The target is protein GrpE from the Parcubacteria group.

Target sequence: MSEELKKEIEELKKKLEEAEKLKNEYLAGWQRARADFLNYKKEELERLGEMVKYAGETLILKILPILDNFEIAEKKLPEDLKNNENVKGILQIKNQILNFLKEQGVEEIKSVGERFDPNFHEVVEEVEMKDKEPGTIVEEIQKGYKINGRLLRPAKVKVAKKSN

Starting binder sequence: NAYEEFLEAIIAATEELIEEAEELLDDVRRRGGLPAGERRYQVILRALRRVLARAERQLRRVRAQ

Structure prediction before any mutation:
């Protein structure tokens, strides 16, 4: 092998080592920048997820008065119309809306027969009742709801009071 | 007529729900919303539109009598 070829090989080896060192430095920098971008993207997706959750809870709050209107309309129906197939079909969609709310963690607040709890109930009337313990809920005027244990809307109720 | 009043109340409530859900879905889409969240709104929107169409057909029949 000529001395010129050996010298050329050695020069190419040095250039290769320098290029690989520079490549590794750029690769490390690129990997660090990619990790930072992936972390930023993850944080942004979490922020958007919280915004979607908040927007969904806003829709839930707007659904509740509309469900009240469904129930008012249902209560006004004569009993013979409640067996009508079109009425039953329409009321089944109400049940689909209620199931959607349950999937979001929404629950009805228990009221009639329960003891008044100011964290979940709002008294609209006290009724004198001799056969009921004072503070027992005797009638629900408007349904209340909670989401994941938090109050969305209190139940409006009538409670028993003691005779004076 | 109790059936007519029921249909009118259901139509009004359902239209209001659809409007609110569509507005919210559009807002989420403008902000780059997540596909899973959008699918939940689309499921309820399809159900609401079926209720609306059924109630509107029945109301037309009742009023034609």
């Amino acid at each position: 092998m000529s001395e010129e070829l050996k010298k050329e090989i050695e020069e190419l080896k040095k250039k290769l080592e320098e290029a690989e060192k520079l490549k590794n430095e750029y690769l490390a920098g690129w990997q660090r920048a990619r990790a930072d971008f992936l972390n930023y993207k993850k944080e942004e997706l979490e922020r958007l997820g919280e915004m979607v959750k908040y927007a969904g809870e806003t829709l839930i709050l707007k659904i509740l008065p509309i469900l009240d209107n469904f129930e008012i309309a249902e209560k006004k129906l004569p009993e013979d119309l409640k067996n009508n197939e079109n009425v039953k079909g329409i009321l089944q969609i109400k049940n689909q809306i209620l199931n959607f709310l349950k999937e979001q963690g929404v629950e009805e607040i228990k009221s009639v027969g329960e003891r008044f709890d100011p964290n979940f109930h709002e008294v609209v009337e006290e009724v004198e009742m001799k056969d009921k313990e004072p503070g027992t809920i005797v009638e629900e005027i408007q349904k209340g709801y909670k989401i994941n244990g938090r109050l969305l809307r209190p139940a409006k109720v009538k409670v028993a009071k003691k005779s004076n | 007529n109790a059936y007519e009043e029921f249909l009118e109340a259901i139509i009004a409530a359902t239209e209001e729900l659809i409007e609110e859900a569509e507005e919210l879905l559009d807002d989420v889409r403008r902000r780059g919303g997540l596909p899973a969240g959008e699918r939940r709104y689309q499921v309820i929107l399809r159900a609401l539109r079926r209720v609306l169409a059924r109630a509107e057909r029945q109301l037309r029949r009742v009023r034609a009598q």

Every structure and outcome here is a prediction, and none rests on a binding measurement.

## Design 1: E16R

With the starting binder as the template, E16R is predicted to leave the complex about as stable. Glu16, in the binder's first helix, rests against target Ile66, which arginine only grazes. Elsewhere, binder Arg40 and Tyr41 lose hydrogen bonds at no evident cost. The template stays.

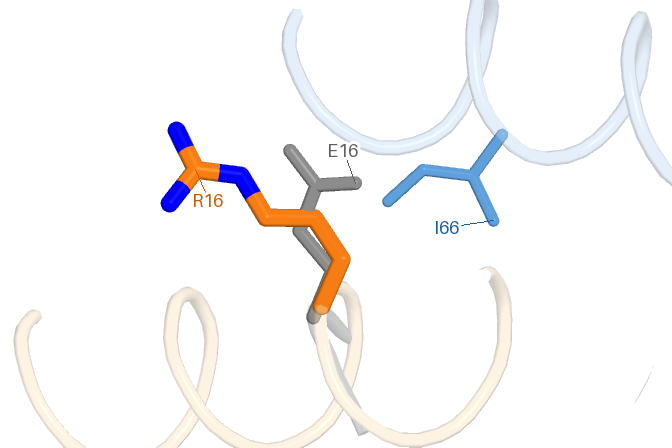
E16R beside target Ile66, with the old side chain gray, the new one orange and target residues blue. In every panel, a dashed line is a polar contact in that particular model; only those that persist from model to model count as bonds in the text.

## Design 2: R31F

No appreciable change in stability is predicted for R31F. Arg31, late in the first helix, lies against target Met51, and phenylalanine also reaches target Leu48. The ring suits these hydrophobic neighbors but brings no gain and is not kept.

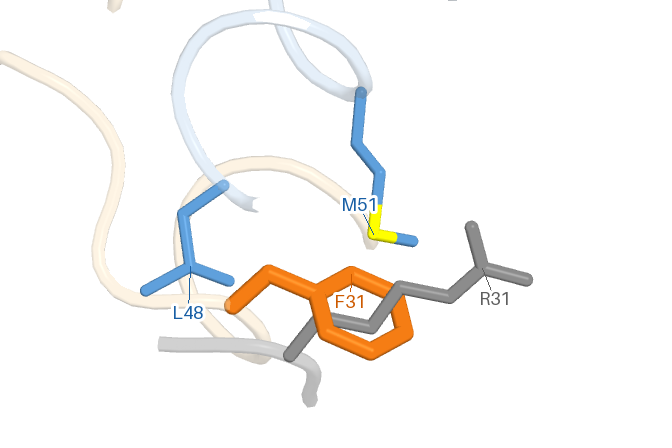
R31F with target Leu48 and Met51.

## Design 3: Y3M and V51T

Together, Y3M and V51T are predicted to stabilize the complex. Near the binder's N-terminus, Tyr3 contacts target Val87, while the flexible methionine also reaches Leu81 and Asn84. In the second helix, Thr51 retains valine's contact with target Ile93 and adds Ile90. Broader packing may explain the gain, though neither replacement can be credited alone. This design becomes the template.

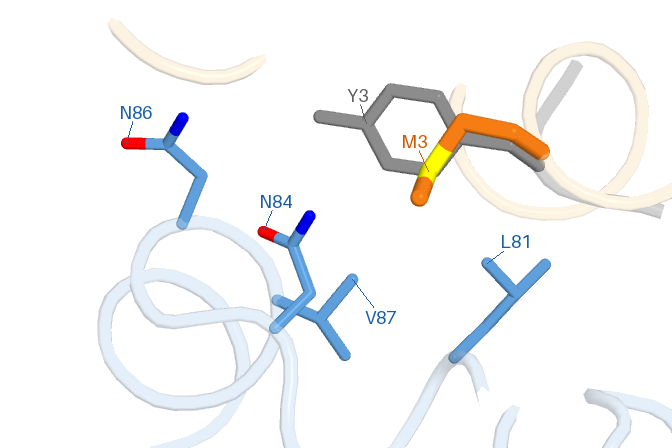
Y3M with target Leu81, Asn84, Asn86 and Val87.

## Design 4: L24V and R54Y

Combining L24V with R54Y is predicted to destabilize the complex severely. In the template, first-helix Leu24 meets target Leu59, and second-helix Arg54 lies over target Gly89 and Ile90. The new design has no reliable binding arrangement, and either replacement could be responsible. Both are dropped.

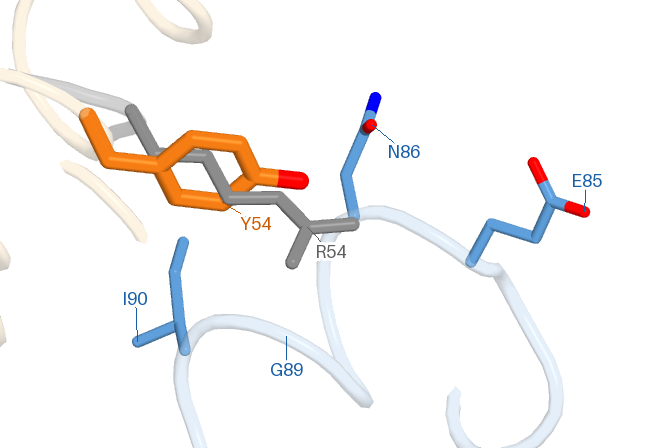
R54Y with target Glu85, Asn86, Gly89 and Ile90.

## Design 5: R40L

R40L is predicted to destabilize the complex. Arg40, early in the second helix, only brushes target Phe100 and Gln104. Leucine sits more firmly against Phe100, but binder Leu17 loses target Ile97. Other contacts form too, so the cause is unclear, and arginine stays.

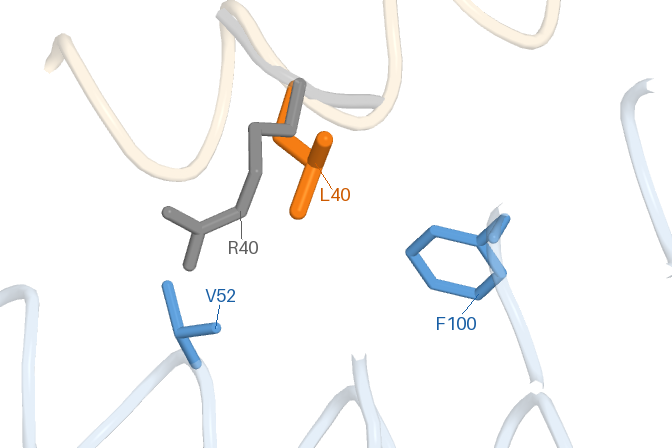
R40L with target Val52 and Phe100, the old binder overlaid on the new pose.

## Design 6: T51Y

A large destabilization is predicted for T51Y. The template's Thr51 fits against target Ile90 and Ile93, whereas tyrosine leaves the binder's placement uncertain. The ring is probably too bulky for this spot, and threonine is retained.

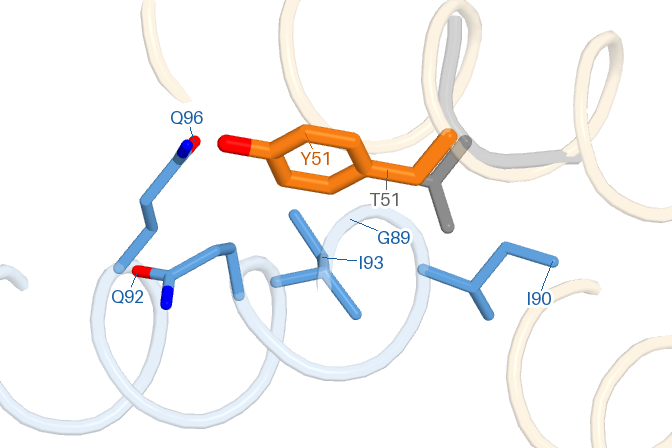
T51Y overlaid on the earlier pose, with target Gly89, Ile90, Gln92, Ile93 and Gln96.

## Design 7: R54Y

On its own, R54Y is predicted to destabilize the complex greatly, which is enough to account for design 4. Again no dependable pose emerges. Arginine's flexible chain can lie across target Gly89 and Ile90, where a rigid ring may not fit. The template is unchanged.

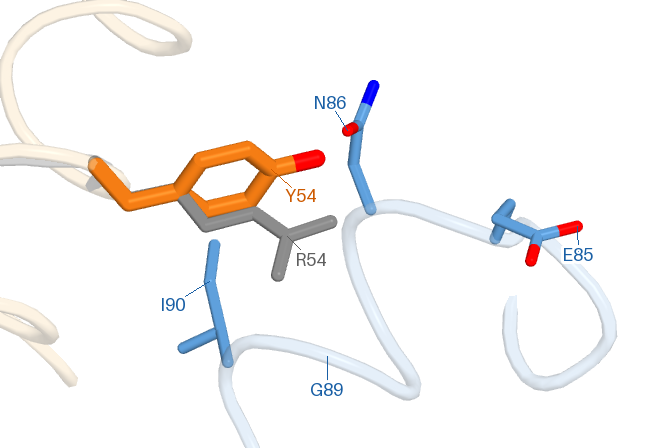
R54Y overlaid on the earlier pose, with target Glu85, Asn86, Gly89 and Ile90.

## Design 8: L17R and R40K

The pair L17R and R40K is predicted to destabilize the complex sharply. Leu17, midway along the first helix, sits among target Ile63, Ile66, Phe70 and Ile97, while Arg40 is peripheral. The new design has no trustworthy pose. Burying a charge at position 17 is the likelier cause, though the replacements are not separated. Neither is kept.

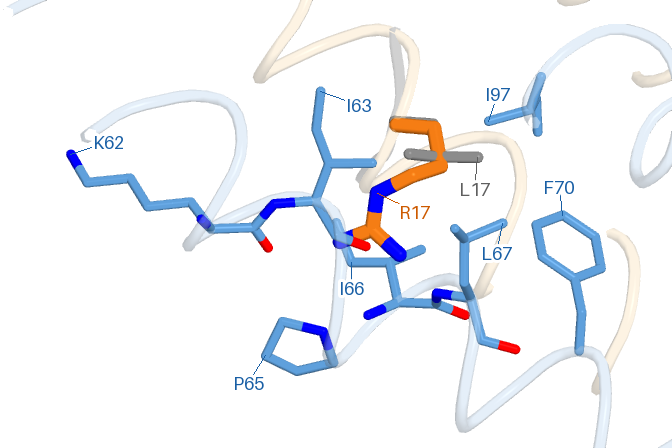
L17R overlaid on the earlier pose, with target Lys62, Ile63, Pro65, Ile66, Leu67, Phe70 and Ile97.

## Design 9: R40H

With R40H, the complex is predicted to be less stable. Histidine skims target Phe100 and Glu103 instead of Phe100 and Gln104, and binder Leu17 again loses target Ile97. Since leucine also falls short, arginine's reach or charge may matter here. Arg40 remains.

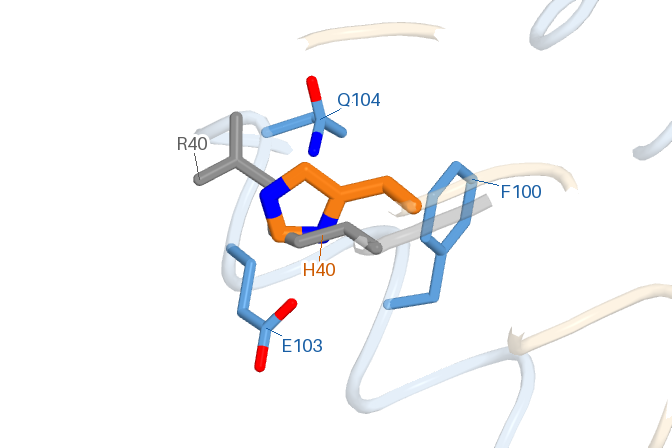
R40H with target Phe100, Glu103 and Gln104.

## Design 10: I44W

Predicted stability is essentially unchanged by I44W. Tryptophan keeps the contacts that second-helix Ile44 makes with target Ile97 and Phe100, and adds a hydrogen bond to the backbone of target Gln96. The site appears to have room for a ring without rewarding it, so isoleucine stays.

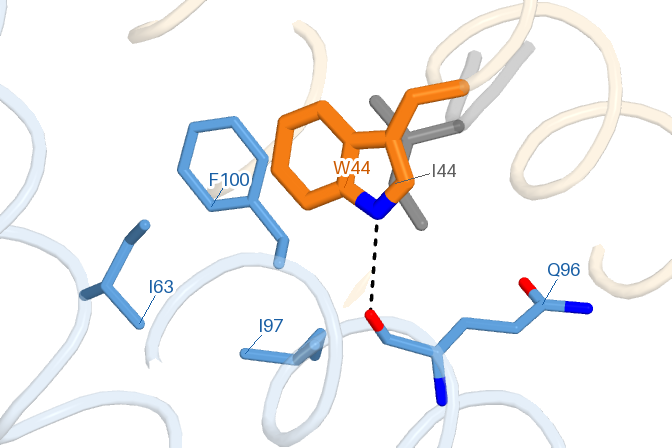
I44W with target Ile63, Gln96, Ile97 and Phe100.

## Design 11: A13G

A13G is predicted to stabilize the complex substantially. In the first helix, Ala13 presses against target Phe70, whereas glycine hardly reaches Phe70 or Ile66. Binder Phe6 regains a contact with target Ile90. Glycine usually weakens a helix, but removing the methyl group may let this one settle better on the target. This design is the new template.

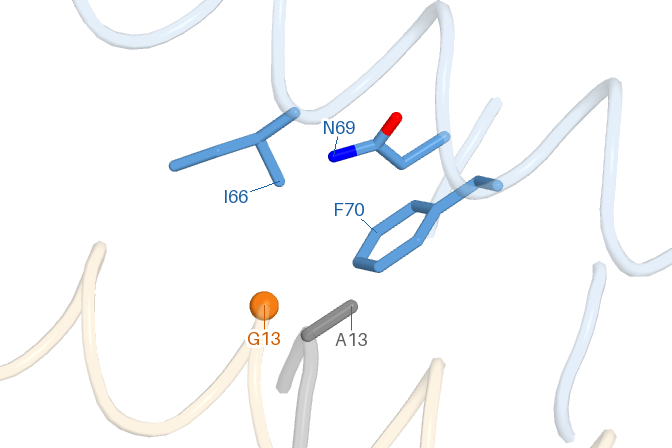
A13G with target Ile66, Asn69 and Phe70.

## Design 12: F6L

F6L is predicted to stabilize the complex. Phe6, early in the first helix, contacts target Ala73, Glu74, Leu77, Val87, Ile90 and Leu91. With leucine the binder shifts, placing this residue against target Asn69, Phe70 and Ala73. Binder Met3 leaves target Leu81 and Val87 for Asn86 and Ile90, and binder Leu7 also meets Ile90. The smaller side chain may permit a better overall fit, and it is carried into the template.

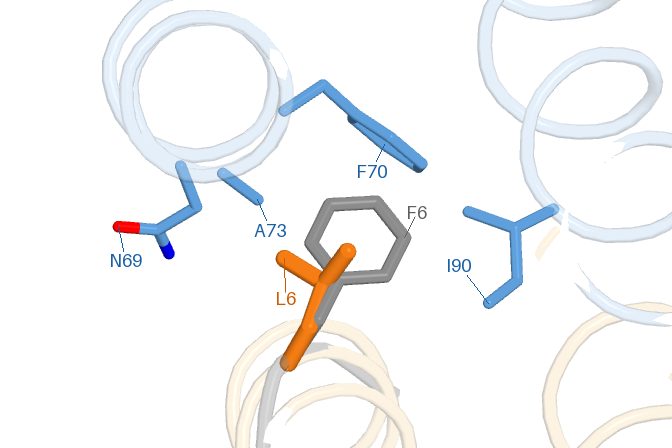
F6L with target Asn69, Phe70, Ala73 and Ile90, the old binder overlaid on the new pose.

## Design 13: I10V

I10V makes little difference to predicted stability. Both side chains reach from the first helix to target Ile66 and Phe70, so isoleucine's extra carbon seems dispensable. The template keeps Ile10.

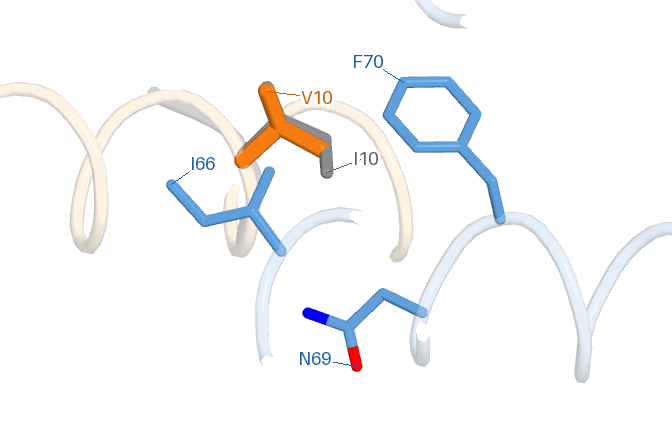
I10V with target Ile66, Asn69 and Phe70.

## Design 14: A55R

A55R is predicted to destabilize the complex strongly. The binder's Ala55, in the second helix, lies just at the edge of target Ile93. With arginine no convincing pose is found, perhaps because a long, charged side chain crowds this hydrophobic surface. Alanine is retained.

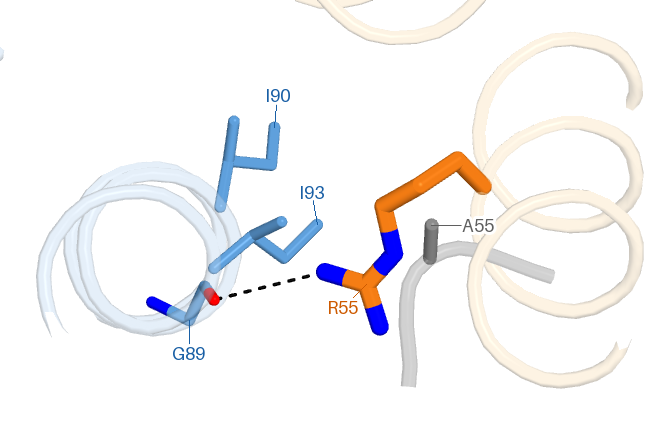
A55R with target Gly89, Ile90 and Ile93.

## Design 15: E20W and I44V

Introduced together, E20W and I44V are predicted to make the complex much less stable. First-helix Glu20 lies against target Leu59 and forms a salt bridge with Lys62. Tryptophan contacts target Thr58 and Leu59 but cannot pair with the charge. Val44 preserves isoleucine's contacts with target Leu59, Ile60 and Phe100. The lost salt bridge is a plausible cause, but neither replacement is isolated, and binder Leu24, Tyr41 and Arg54 also lose interactions. The template stands.

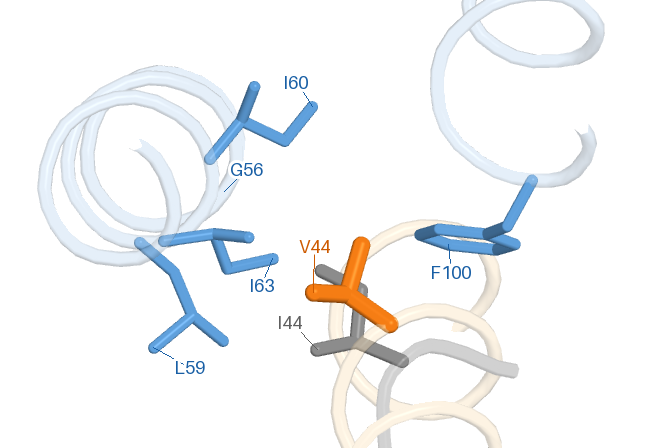
I44V with target Gly56, Leu59, Ile60, Ile63 and Phe100.

## Design 16: T51I

The complex is predicted to be about equally stable with T51I. In the shifted pose Thr51 contacts target Ile97. Isoleucine adds Gln96, and binder Arg54 gains a hydrogen bond to target Gln92. Threonine's hydroxyl seems unnecessary, but the template keeps it.

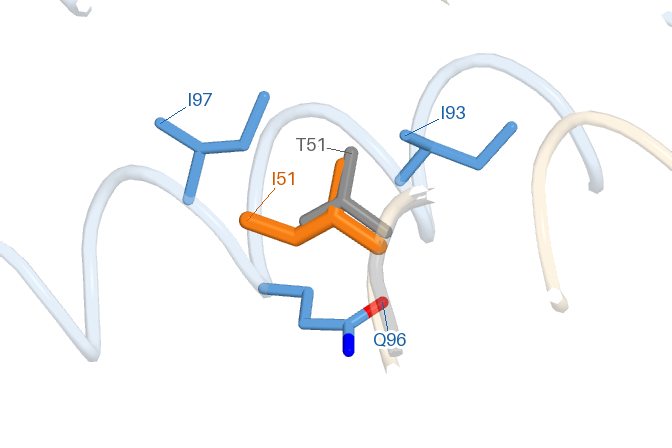
T51I with target Ile93, Gln96 and Ile97.

## Design 17: R50A

R50A is predicted to be roughly neutral. Second-helix Arg50 lies along target Gln96, which alanine scarcely reaches, suggesting that this contact contributes little. The replacement is not adopted.

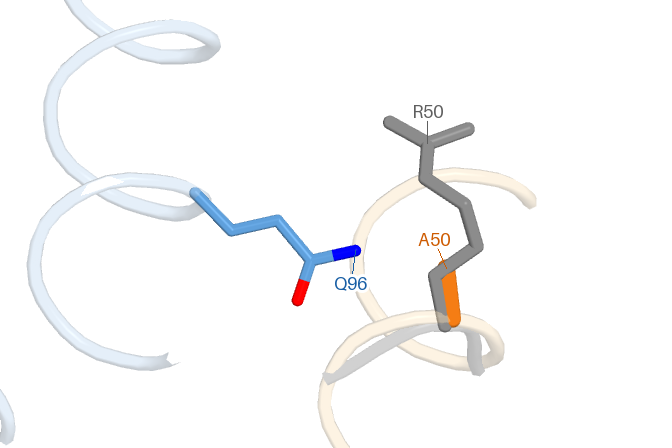
R50A with target Gln96.

## Design 18: L24K

L24K neither stabilizes nor destabilizes the predicted complex appreciably. Leu24 covers target Ala55 and Leu59, while lysine finds no lasting partner, and binder Tyr41 loses its packing against target Val52. The contacts do not explain why this is tolerated. Leucine stays.

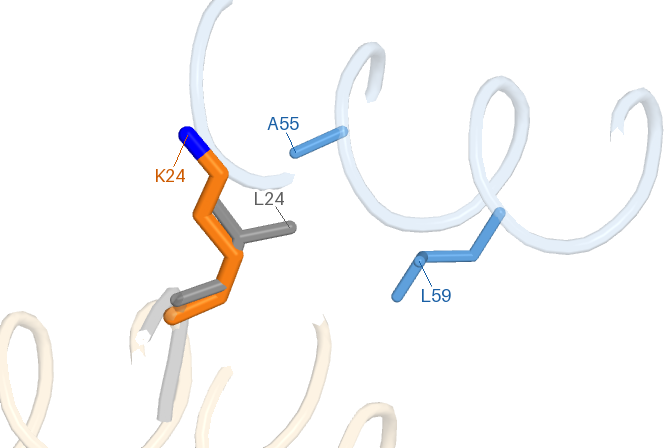
L24K with target Ala55 and Leu59.

## What the predictions favor

The best overall is design 12, carrying Y3M, F6L, A13G and V51T. Its complex is predicted to be far more stable than the starting one, with a confidently modelled interface.

Final binder sequence: NAMEELLEAIIAGTEELIEEAEELLDDVRRRGGLPAGERRYQVILRALRRTLARAERQLRRVRAQ

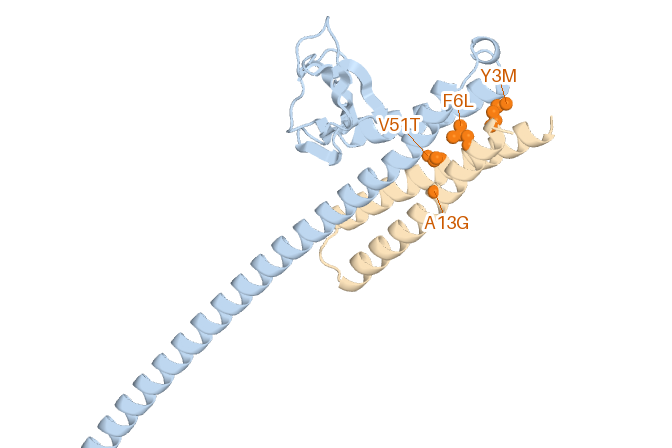
The whole final complex, with the target pale blue, the binder pale orange and side chains that differ from the start as orange spheres.

The predictions favor two binder helices that cover the target's hydrophobic helical surface with mostly modest side chains. Leu6 and isoleucine or valine at position 10 meet target Phe70, with glycine preferred to alanine at 13. Met3 and Leu7 cover target Ile90, and Leu17 and Leu48 meet target Ile63. Position 44 takes a hydrophobic residue against target Phe100, and position 51 a compact, branched one against target Ile97.

Around this core, the favored design pairs Glu20 with target Lys62 and hydrogen-bonds Arg40 to target Gln104, Arg54 to target Gln96, and Tyr41 to the backbone of target Val52. Binder positions 16, 24, 31 and 50 tolerate the single replacements tried.

The predictions argue against tyrosine at binder positions 51 or 54, arginine at 55, and leucine or histidine at 40. A charge at 17 and removal of Glu20 also look risky, though each appears only alongside another replacement. Extra contacts alone do not ensure a predicted gain, and the single replacements that help both make a side chain smaller.